# Point mutants of a minibinder against an actinomycete Ltp-like protein

The target was the putative host cell surface-exposed lipoprotein Ltp-like HTH region domain-containing protein from Actinomycetes.

Target sequence: MADPSVQLTGVVTSIEEHSEPNVHALSGPMVPLEPALTASQRNAVRTAKGYLDYTAFSRQGLIQQLAYEGFSTADATFAVDSITVDWNAQAAKAAKAYLDYSGFSRSGLIGQLEYEGYTPAQAAYGATAAGL

Starting binder sequence: MTKEEVFEKAKKILEEEAAKSDDDKEVMEKVIEFIEENIPEDSPDFKEVVDKIYVALVHIAKMKGQYIMGSILEYIQSL

This is the structural model for those sequences.
């Protein structure tokens, strides 16, 4: 029986963009060079370190803080992931700060830490480290 | 007043001012003025209370899904 070649609609739907004439004879795969940091990425790293030196953040919270400052999400994510951070220690610092501010039950404190972007394990660690 | 009492009163001022103003620098300036009236600026207790108040501002903002600009941290560090 005839194949359903009639489902080819419009001459361009089965063909990629015309921009692919470069599929000619390119050499084999190139090993990517290690990327250099942009000025934006360097500034994002410096800014992230400044925040961490002063107050606690979760990984996601720090990325979002940098995005709020005007860094692209990509640059903020790169910057935070380029820094060696003990996120359990951050959760503990955050938990202690919350208890200095007001009282919490263990489940309440864990809930607040998770809301801020700490993982469940990090939030539990932080609550235990703060004495809950 | 002890530094703990200064902090508790400063925290109440922070909460009241943050509830009625989105200008975080204006809010912090008012709270810092209160702290200055009760703790000498060259005392280690001054820096301790100021740092705790900044952390409180950040926590209040985070509970509202908001963020604090880095210029506020620079202000605190300049004290």
């Amino acid at each position: 029986m005839a194949d359903p070649s009639v489902q080819l609609t419009g001459v361009v739907t089965s063909i990629e963009e015309h921009s692919e004439p470069n599929v000619h004879a390119l050499s084999g795969p190139m090993v990517p060079l290690e990327p250099a940091l942009t000025a934006s990425q360097r500034n994002a790293v410096r800014t992230a370190k400044g925040y961490l030196d002063y107050t606690a953040f979760s990984r996601q919270g720090l990325i979002q803080q940098l995005a709020y400052e005007g860094f692209s999400t990509a640059d903020a994510t790169f910057a935070v992931d380029s820094i060696t951070v003990d996120w359990n220690a951050q959760a503990a610092k955050a938990a202690k700060a919350y208890l200095d501010y007001s009282g919490f039950s263990r489940s309440g404190l864990i809930g607040q830490l998770e809301y801020e972007g700490y993982t469940p394990a990090q939030a539990a660690y932080g609550a235990t480290a703060a004495g809950l | 007043m002890t530094k703990e009492e200064v902090f508790e009163k400063a925290k109440k001022i922070l909460e009241e001012e943050a509830a009625k103003s989105d200008d975080d620098k204006e809010v912090m300036e008012k709270v810092i003025e209160f702290i200055e009236e009760n703790i000498p600026e060259d005392s280690p207790d001054f820096k301790e209370v100021v740092d705790k108040i900044y952390v409180a501002l950040v926590h209040i903002a985070k509970m509202k899904g908001q963020y604090i600009m880095g210029s506020i941290l620079e202000y605190i560090q300049s004290l």

All structures and binding effects described here, however reasonable they seem, were computed and not measured.

## 1. Met69→Pro

The binder loop mutation Met69→Pro left predicted affinity essentially unchanged. Methionine had rested against target Tyr68, whereas proline only grazed target Tyr68 and Glu69. The methionine contact therefore seemed to contribute little, and the starting design remained the parent.

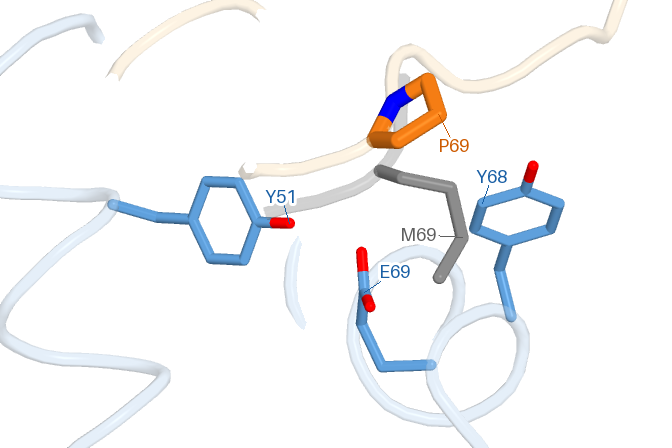
Met69→Pro near target Tyr51, Tyr68 and Glu69, with the old side chain in gray, the new one in orange and target residues in blue. Only one of the repeated predictions is pictured each time, with dashes for its possible hydrogen bonds; a bond that most other predictions lack is treated as absent in the text.

## 2. His59→Leu

His59→Leu, in binder helix 3, was predicted to strengthen binding greatly. Leucine kept the histidine's contacts with target Ala97 and Tyr98 and also reached target Tyr101. Elsewhere, binder Tyr54 gained contact with target Thr55, and binder Met63 with target Tyr98. A nonpolar, branched side chain probably suited this alanine and tyrosine surface better than a polar imidazole, which is costly to remove from water. This mutant became the parent.

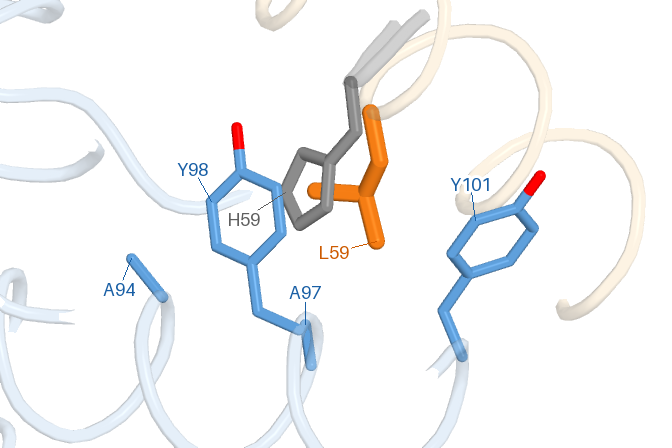
His59→Leu beside target Ala94, Ala97, Tyr98 and Tyr101.

## 3. Leu59→Phe

With Leu59→Phe at the same binder position, predicted affinity fell sharply. The ring still met target Tyr98 and Tyr101 but exchanged Ala97 for Phe104. Binder Tyr54 lost contact with target Thr55, and the binder Gly70 backbone lost its hydrogen bond to target Tyr51. Hydrophobicity alone was apparently insufficient, and the larger, flat ring may have been unable to sit where leucine did. Leu59 was kept.

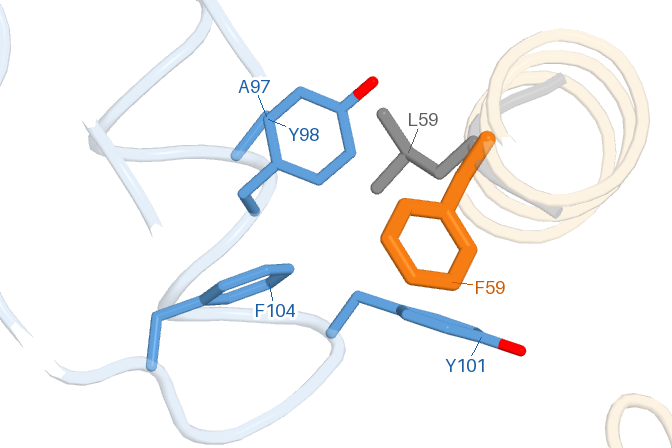
Leu59→Phe among target Ala97, Tyr98, Tyr101 and Phe104.

## 4. Lys47→Gln

Lys47→Gln, in binder helix 3, was expected neither to help nor to hurt. Lysine had only brushed target Tyr54, and glutamine made no persistent contact, so removing the charge disturbed little. Binder Leu73 gained a contact with target Gly50 without evident benefit, and the parent was retained.

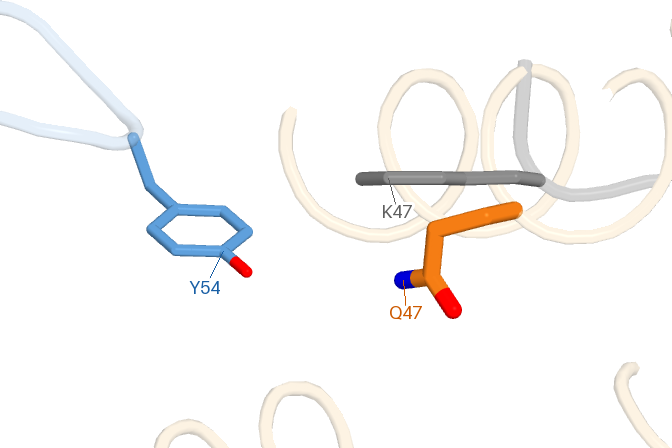
Lys47→Gln shown with target Tyr54.

## 5. Glu36→Arg

The charge reversal Glu36→Arg, in binder helix 2, had no appreciable effect on predicted affinity. Neither side chain engaged the target consistently. Elsewhere, binder Ile68 and Leu73 gained contacts with target Gln65 and Gly50, respectively, while binder Met69 lost its contact with target Tyr68 and binder Gly70 its backbone hydrogen bonds to target Tyr51 and Glu69. Those interactions appeared to be exchangeable at little cost. The mutation was not carried forward.

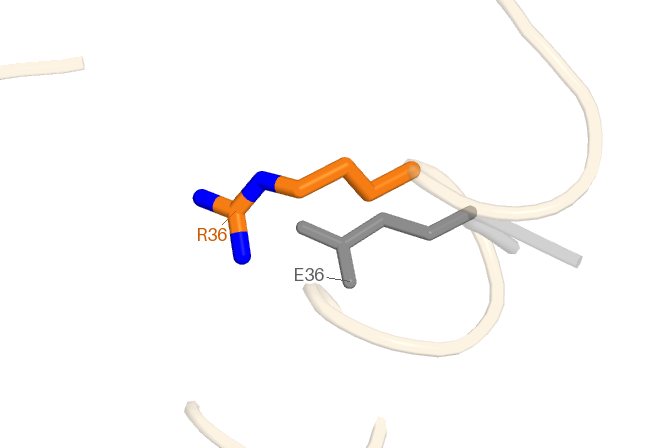
Glu36→Arg, with no target residue near enough to be drawn.

## 6. Met63→Phe

The mutant carrying Met63→Phe in binder helix 3 was predicted to bind much more weakly. Phenylalanine preserved the methionine's contacts with target Tyr98 and Tyr101 and added Phe104 and Gln112, but binder Lys62 lost contact with target Phe57. One interpretation was that flexible methionine adapted to the aromatic cluster, whereas a rigid ring strained the surrounding fit despite touching more of the target. The parent kept Met63.

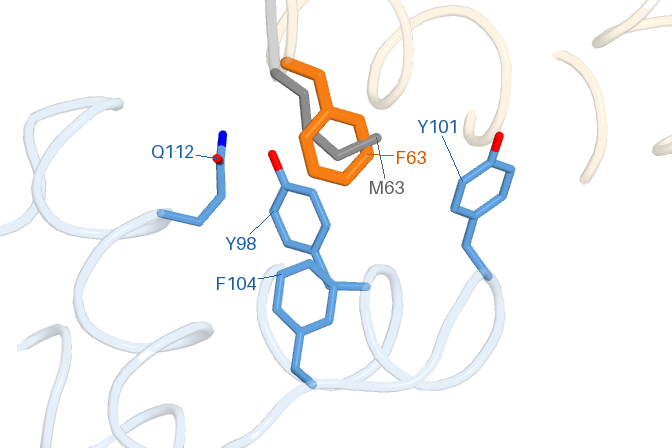
Met63→Phe among target Tyr98, Tyr101, Phe104 and Gln112.

## 7. Tyr67→Met

By the model, the loop mutation Tyr67→Met made the binder neither more nor less likely to bind. Methionine lay against target Gln64, Gln65 and Tyr68 as tyrosine had, but lacked its hydrogen bond to Gln64. Binder Ile68 gained packing against target Gln65, while binder Met69 and Gly70 lost their links to target Tyr68 and Tyr51, respectively. Covering this patch seemed to matter more than the hydrogen bond. The parent was unchanged.

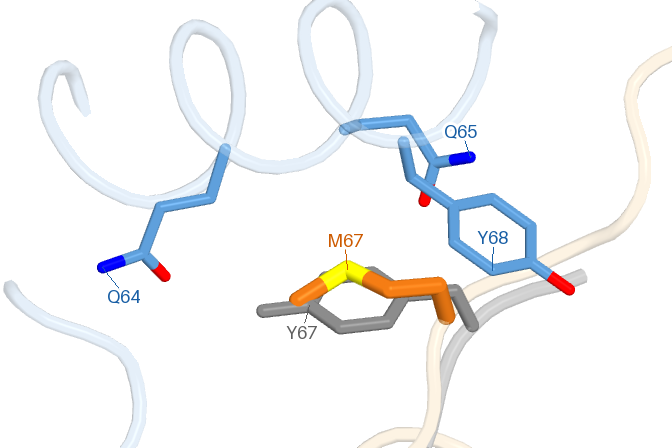
Tyr67→Met beside target Gln64, Gln65 and Tyr68.

## 8. Ile60→Gln

Predicted affinity held roughly level after Ile60→Gln in binder helix 3. Glutamine maintained the isoleucine's contact with target Tyr101 and added a hydrogen bond to it. Several contacts shifted elsewhere, including the loss of that between binder Tyr54 and target Thr55. The new bond may merely have offset those shifts or the cost of partly burying an amide, and Ile60 was retained.

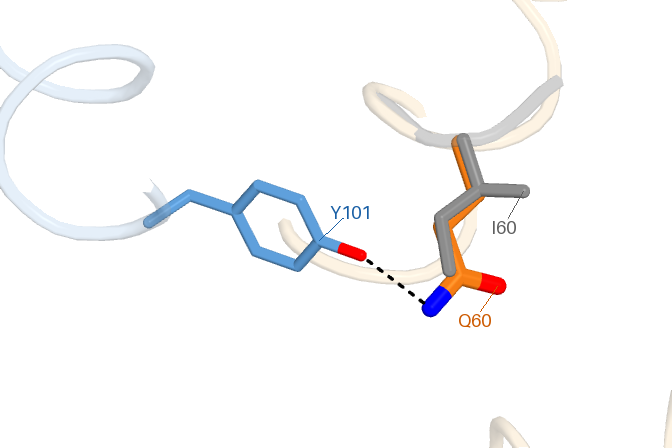
Ile60→Gln next to target Tyr101.

## 9. Leu59→Trp

Leu59→Trp, in binder helix 3, was expected to hurt binding severely. Tryptophan contacted target Tyr98 and Tyr101 but, like phenylalanine, lost Ala97. Binder Ile60 and Met63 both parted from target Tyr101, as did binder Tyr54 from target Thr55. A new salt bridge between binder Lys62 and target Glu116 did not compensate. The bulky indole probably kept neighboring side chains from seating closely, and leucine again stayed in the parent.

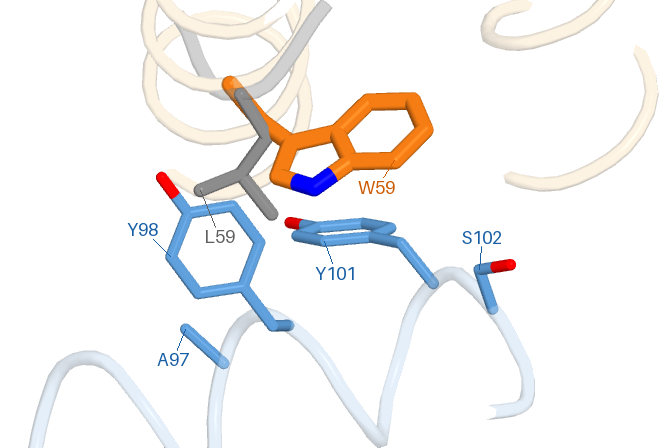
Leu59→Trp among target Ala97, Tyr98, Tyr101 and Ser102.

## 10. Tyr67→Leu

With Tyr67→Leu in the binder loop, the mutant was predicted to bind about as tightly as the parent. Leucine remained against target Gln65 and Tyr68 but gave up both packing and hydrogen bonding with target Gln64. Together with the methionine result, this suggested that a sizeable nonpolar side chain sufficed here, aromatic or not. The mutation was not adopted.

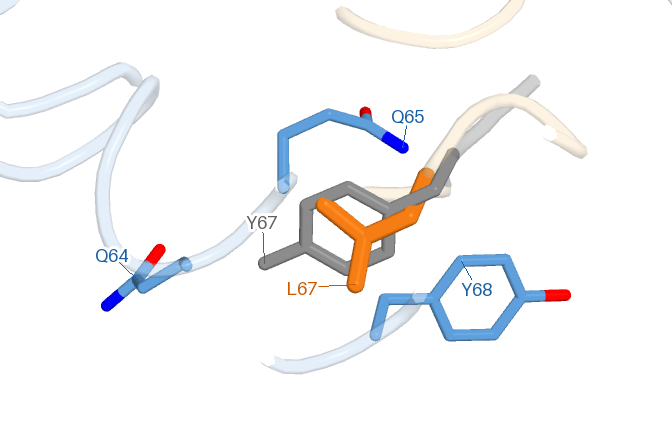
Tyr67→Leu beside target Gln64, Gln65 and Tyr68.

## 11. Gly65→Tyr

Gly65→Tyr, in the same loop, made the binder far less likely to bind, by the model. Tyrosine lay against target Tyr115, which glycine had scarcely reached. Binder Met69 lost its contact with target Tyr68, and binder Gly70 its hydrogen bonds to target Tyr51 and Glu69, but these losses had been tolerated in mutant 5. The contacts thus did not explain the result; the loop may have required a backbone conformation favorable only to glycine. Gly65 was kept.

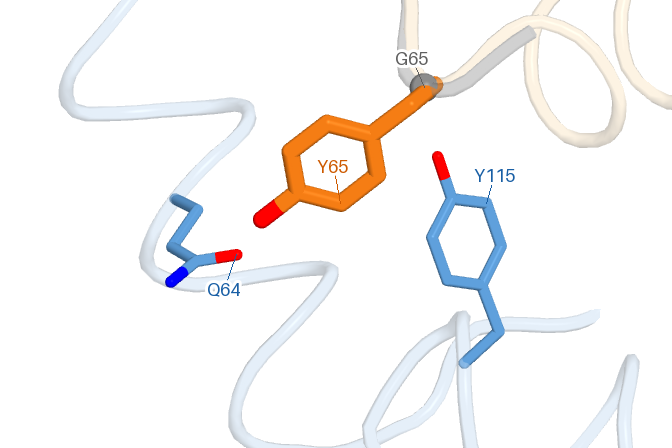
Gly65→Tyr shown with target Gln64 and Tyr115.

## 12. Ile68→Trp

The binder loop mutation Ile68→Trp was predicted to weaken binding. The isoleucine backbone had formed a hydrogen bond with target Gln65, whereas tryptophan had no lasting contact with the target. Because the lost bond belonged to the main chain, the larger side chain probably acted by shifting the loop. The parent retained Ile68.

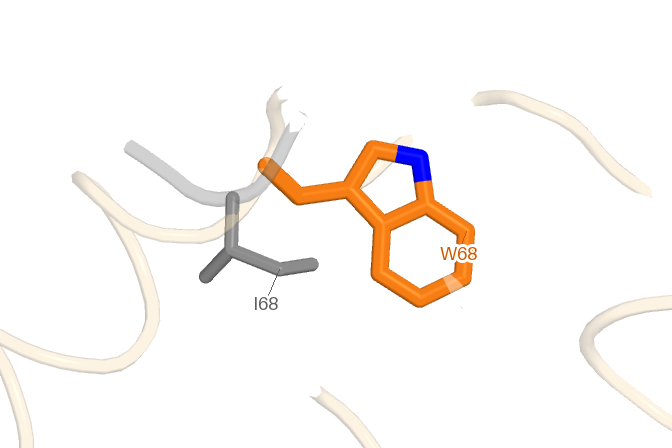
Ile68→Trp, with no target residue within drawing range.

## 13. Asp51→Gly

Asp51→Gly, in binder helix 3, made little difference to predicted affinity. In this parent the aspartate only skimmed target Tyr54, and glycine made no stable contact. Changes around binder Met69, Gly70 and Leu73 repeated those in mutant 5. The carboxylate appeared to contribute little, but its removal offered no advantage and was not carried forward.

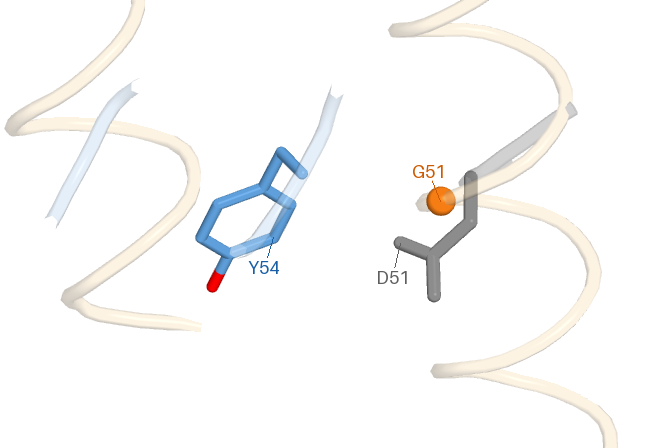
Asp51→Gly near target Tyr54.

## 14. Ala56→Ile

Predicted affinity rose with Ala56→Ile in binder helix 3. Both residues contacted target Tyr101, but isoleucine presumably covered more of the ring. Binder Glu15 also came to lie against that tyrosine, and binder Leu73 against target Gly50. The gain came despite the loss of hydrogen bonds from binder Lys11 to the target Tyr101 backbone and from binder Gly70 to target Tyr51, and of the contact between binder Met69 and target Tyr68. This mutant, carrying Ile56 and Leu59, became the parent.

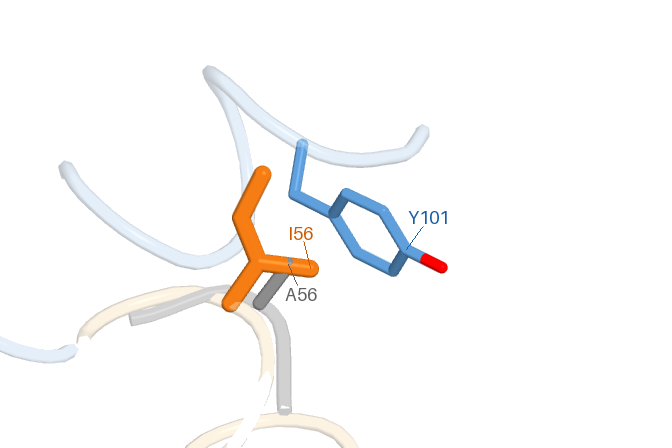
Ala56→Ile next to target Tyr101.

## 15. Asp51→Leu

The mutant with Asp51→Leu in binder helix 3 was predicted to bind more tightly than the new parent. Aspartate had rested against target Tyr54 in that parent, and leucine took over the contact, while binder Val55 lost contact with target Thr55. Since glycine had been neutral here, albeit in an earlier parent, the benefit probably came from placing nonpolar surface against the ring more than from removing the charge. Leu51 was incorporated into the parent.

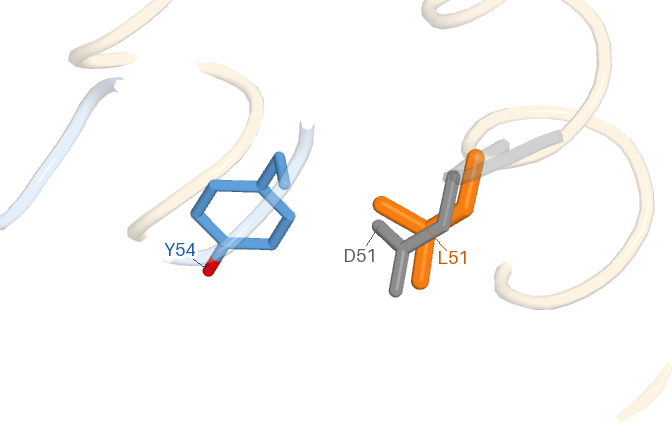
Asp51→Leu near target Tyr54.

## 16. Ile76→Val

Ile76→Val, in binder helix 4, was predicted to leave binding much as it was. Valine, though shorter by a carbon, still reached target Tyr54, suggesting that either branched side chain could serve. The parent kept Ile76.

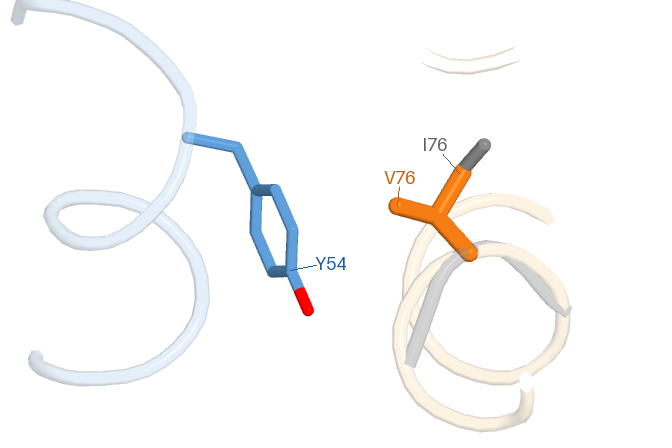
Ile76→Val beside target Tyr54.

## 17. Met69→Pro

Repeated in the parent carrying Leu51, Ile56 and Leu59, the binder loop mutation Met69→Pro was again neutral for predicted affinity. Both residues made only glancing contact with target Tyr51 and Tyr68. The binder Ile68 backbone gained a hydrogen bond to target Tyr51 with no clear benefit, and the mutation was not adopted.

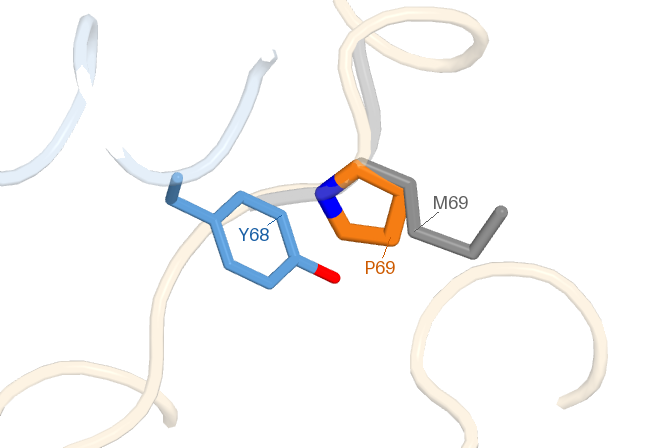
Met69→Pro shown with target Tyr68.

## 18. Lys64→Leu

Lys64→Leu, in binder helix 3, neither raised nor lowered predicted affinity appreciably. Lysine and leucine each made only marginal contact with target Tyr115, and binder Ile60 lost contact with target Tyr101. Added hydrophobicity probably had little to act on at so peripheral a position, and the parent was retained.

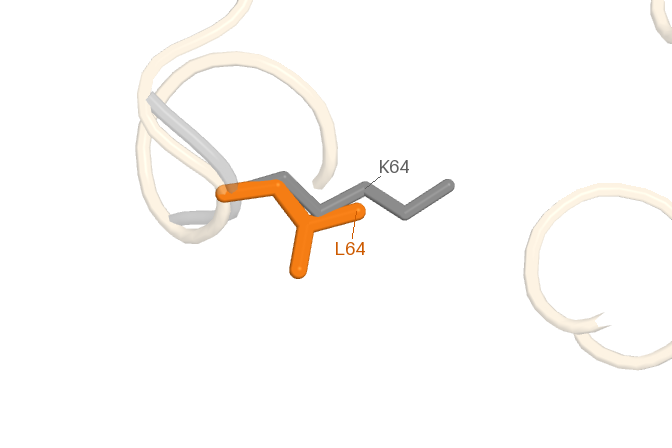
Lys64→Leu, with no target residue close enough to appear.

## Final design

The best design overall was mutant 15, which combined Asp51→Leu, Ala56→Ile and His59→Leu. It was predicted to bind far more tightly than the starting design, and its interface was modelled with confidence.

Final binder sequence: MTKEEVFEKAKKILEEEAAKSDDDKEVMEKVIEFIEENIPEDSPDFKEVVLKIYVILVLIAKMKGQYIMGSILEYIQSL

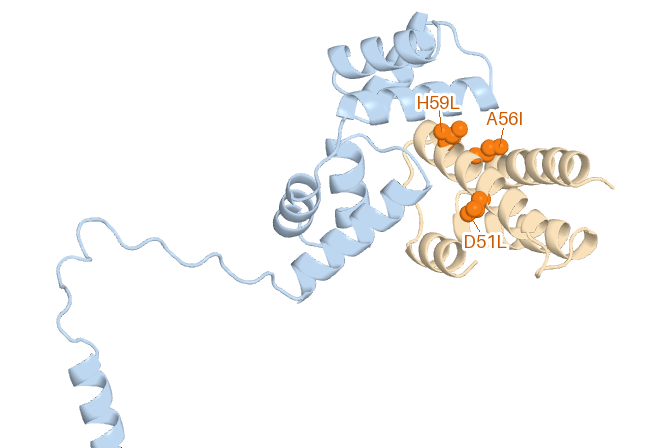
The final complex, with the target in pale blue, the binder in pale orange and side chains that differ from the start as orange spheres.

## What the predictions favored

The predictions favored aliphatic side chains of suitable size against the target's tyrosines. At the patch formed by target Ala97, Tyr98 and Tyr101, binder position 59 strongly preferred leucine to histidine, phenylalanine or tryptophan. Nearby in the binder, position 56 preferred isoleucine to alanine, position 63 preferred flexible methionine to phenylalanine, and position 60 accepted isoleucine or glutamine. Binder Lys11 and Glu15 completed the surroundings of target Tyr101.

A second patch centered on target Tyr54. Here the model favored leucine at binder position 51 and accepted isoleucine or valine at 76. Binder Tyr54, Leu73 and Gln77 also contacted this ring, while binder Val58 met target Thr55 and binder Lys62 met target Phe57 and Glu116, although none of these positions was varied. In the binder loop, position 67 could cover target Gln65 and Tyr68 with tyrosine, methionine or leucine, and Ile68 supplied a backbone hydrogen bond to target Gln65.

Mutations at the peripheral or distant binder positions 36, 47, 64 and 69 offered no predicted gain, and extra contacts or hydrogen bonds were not in themselves signs of improvement. Above all, the predictions favored avoiding bulky aromatic residues at binder positions 59, 63, 65 and 68, even against a target surface rich in aromatic rings.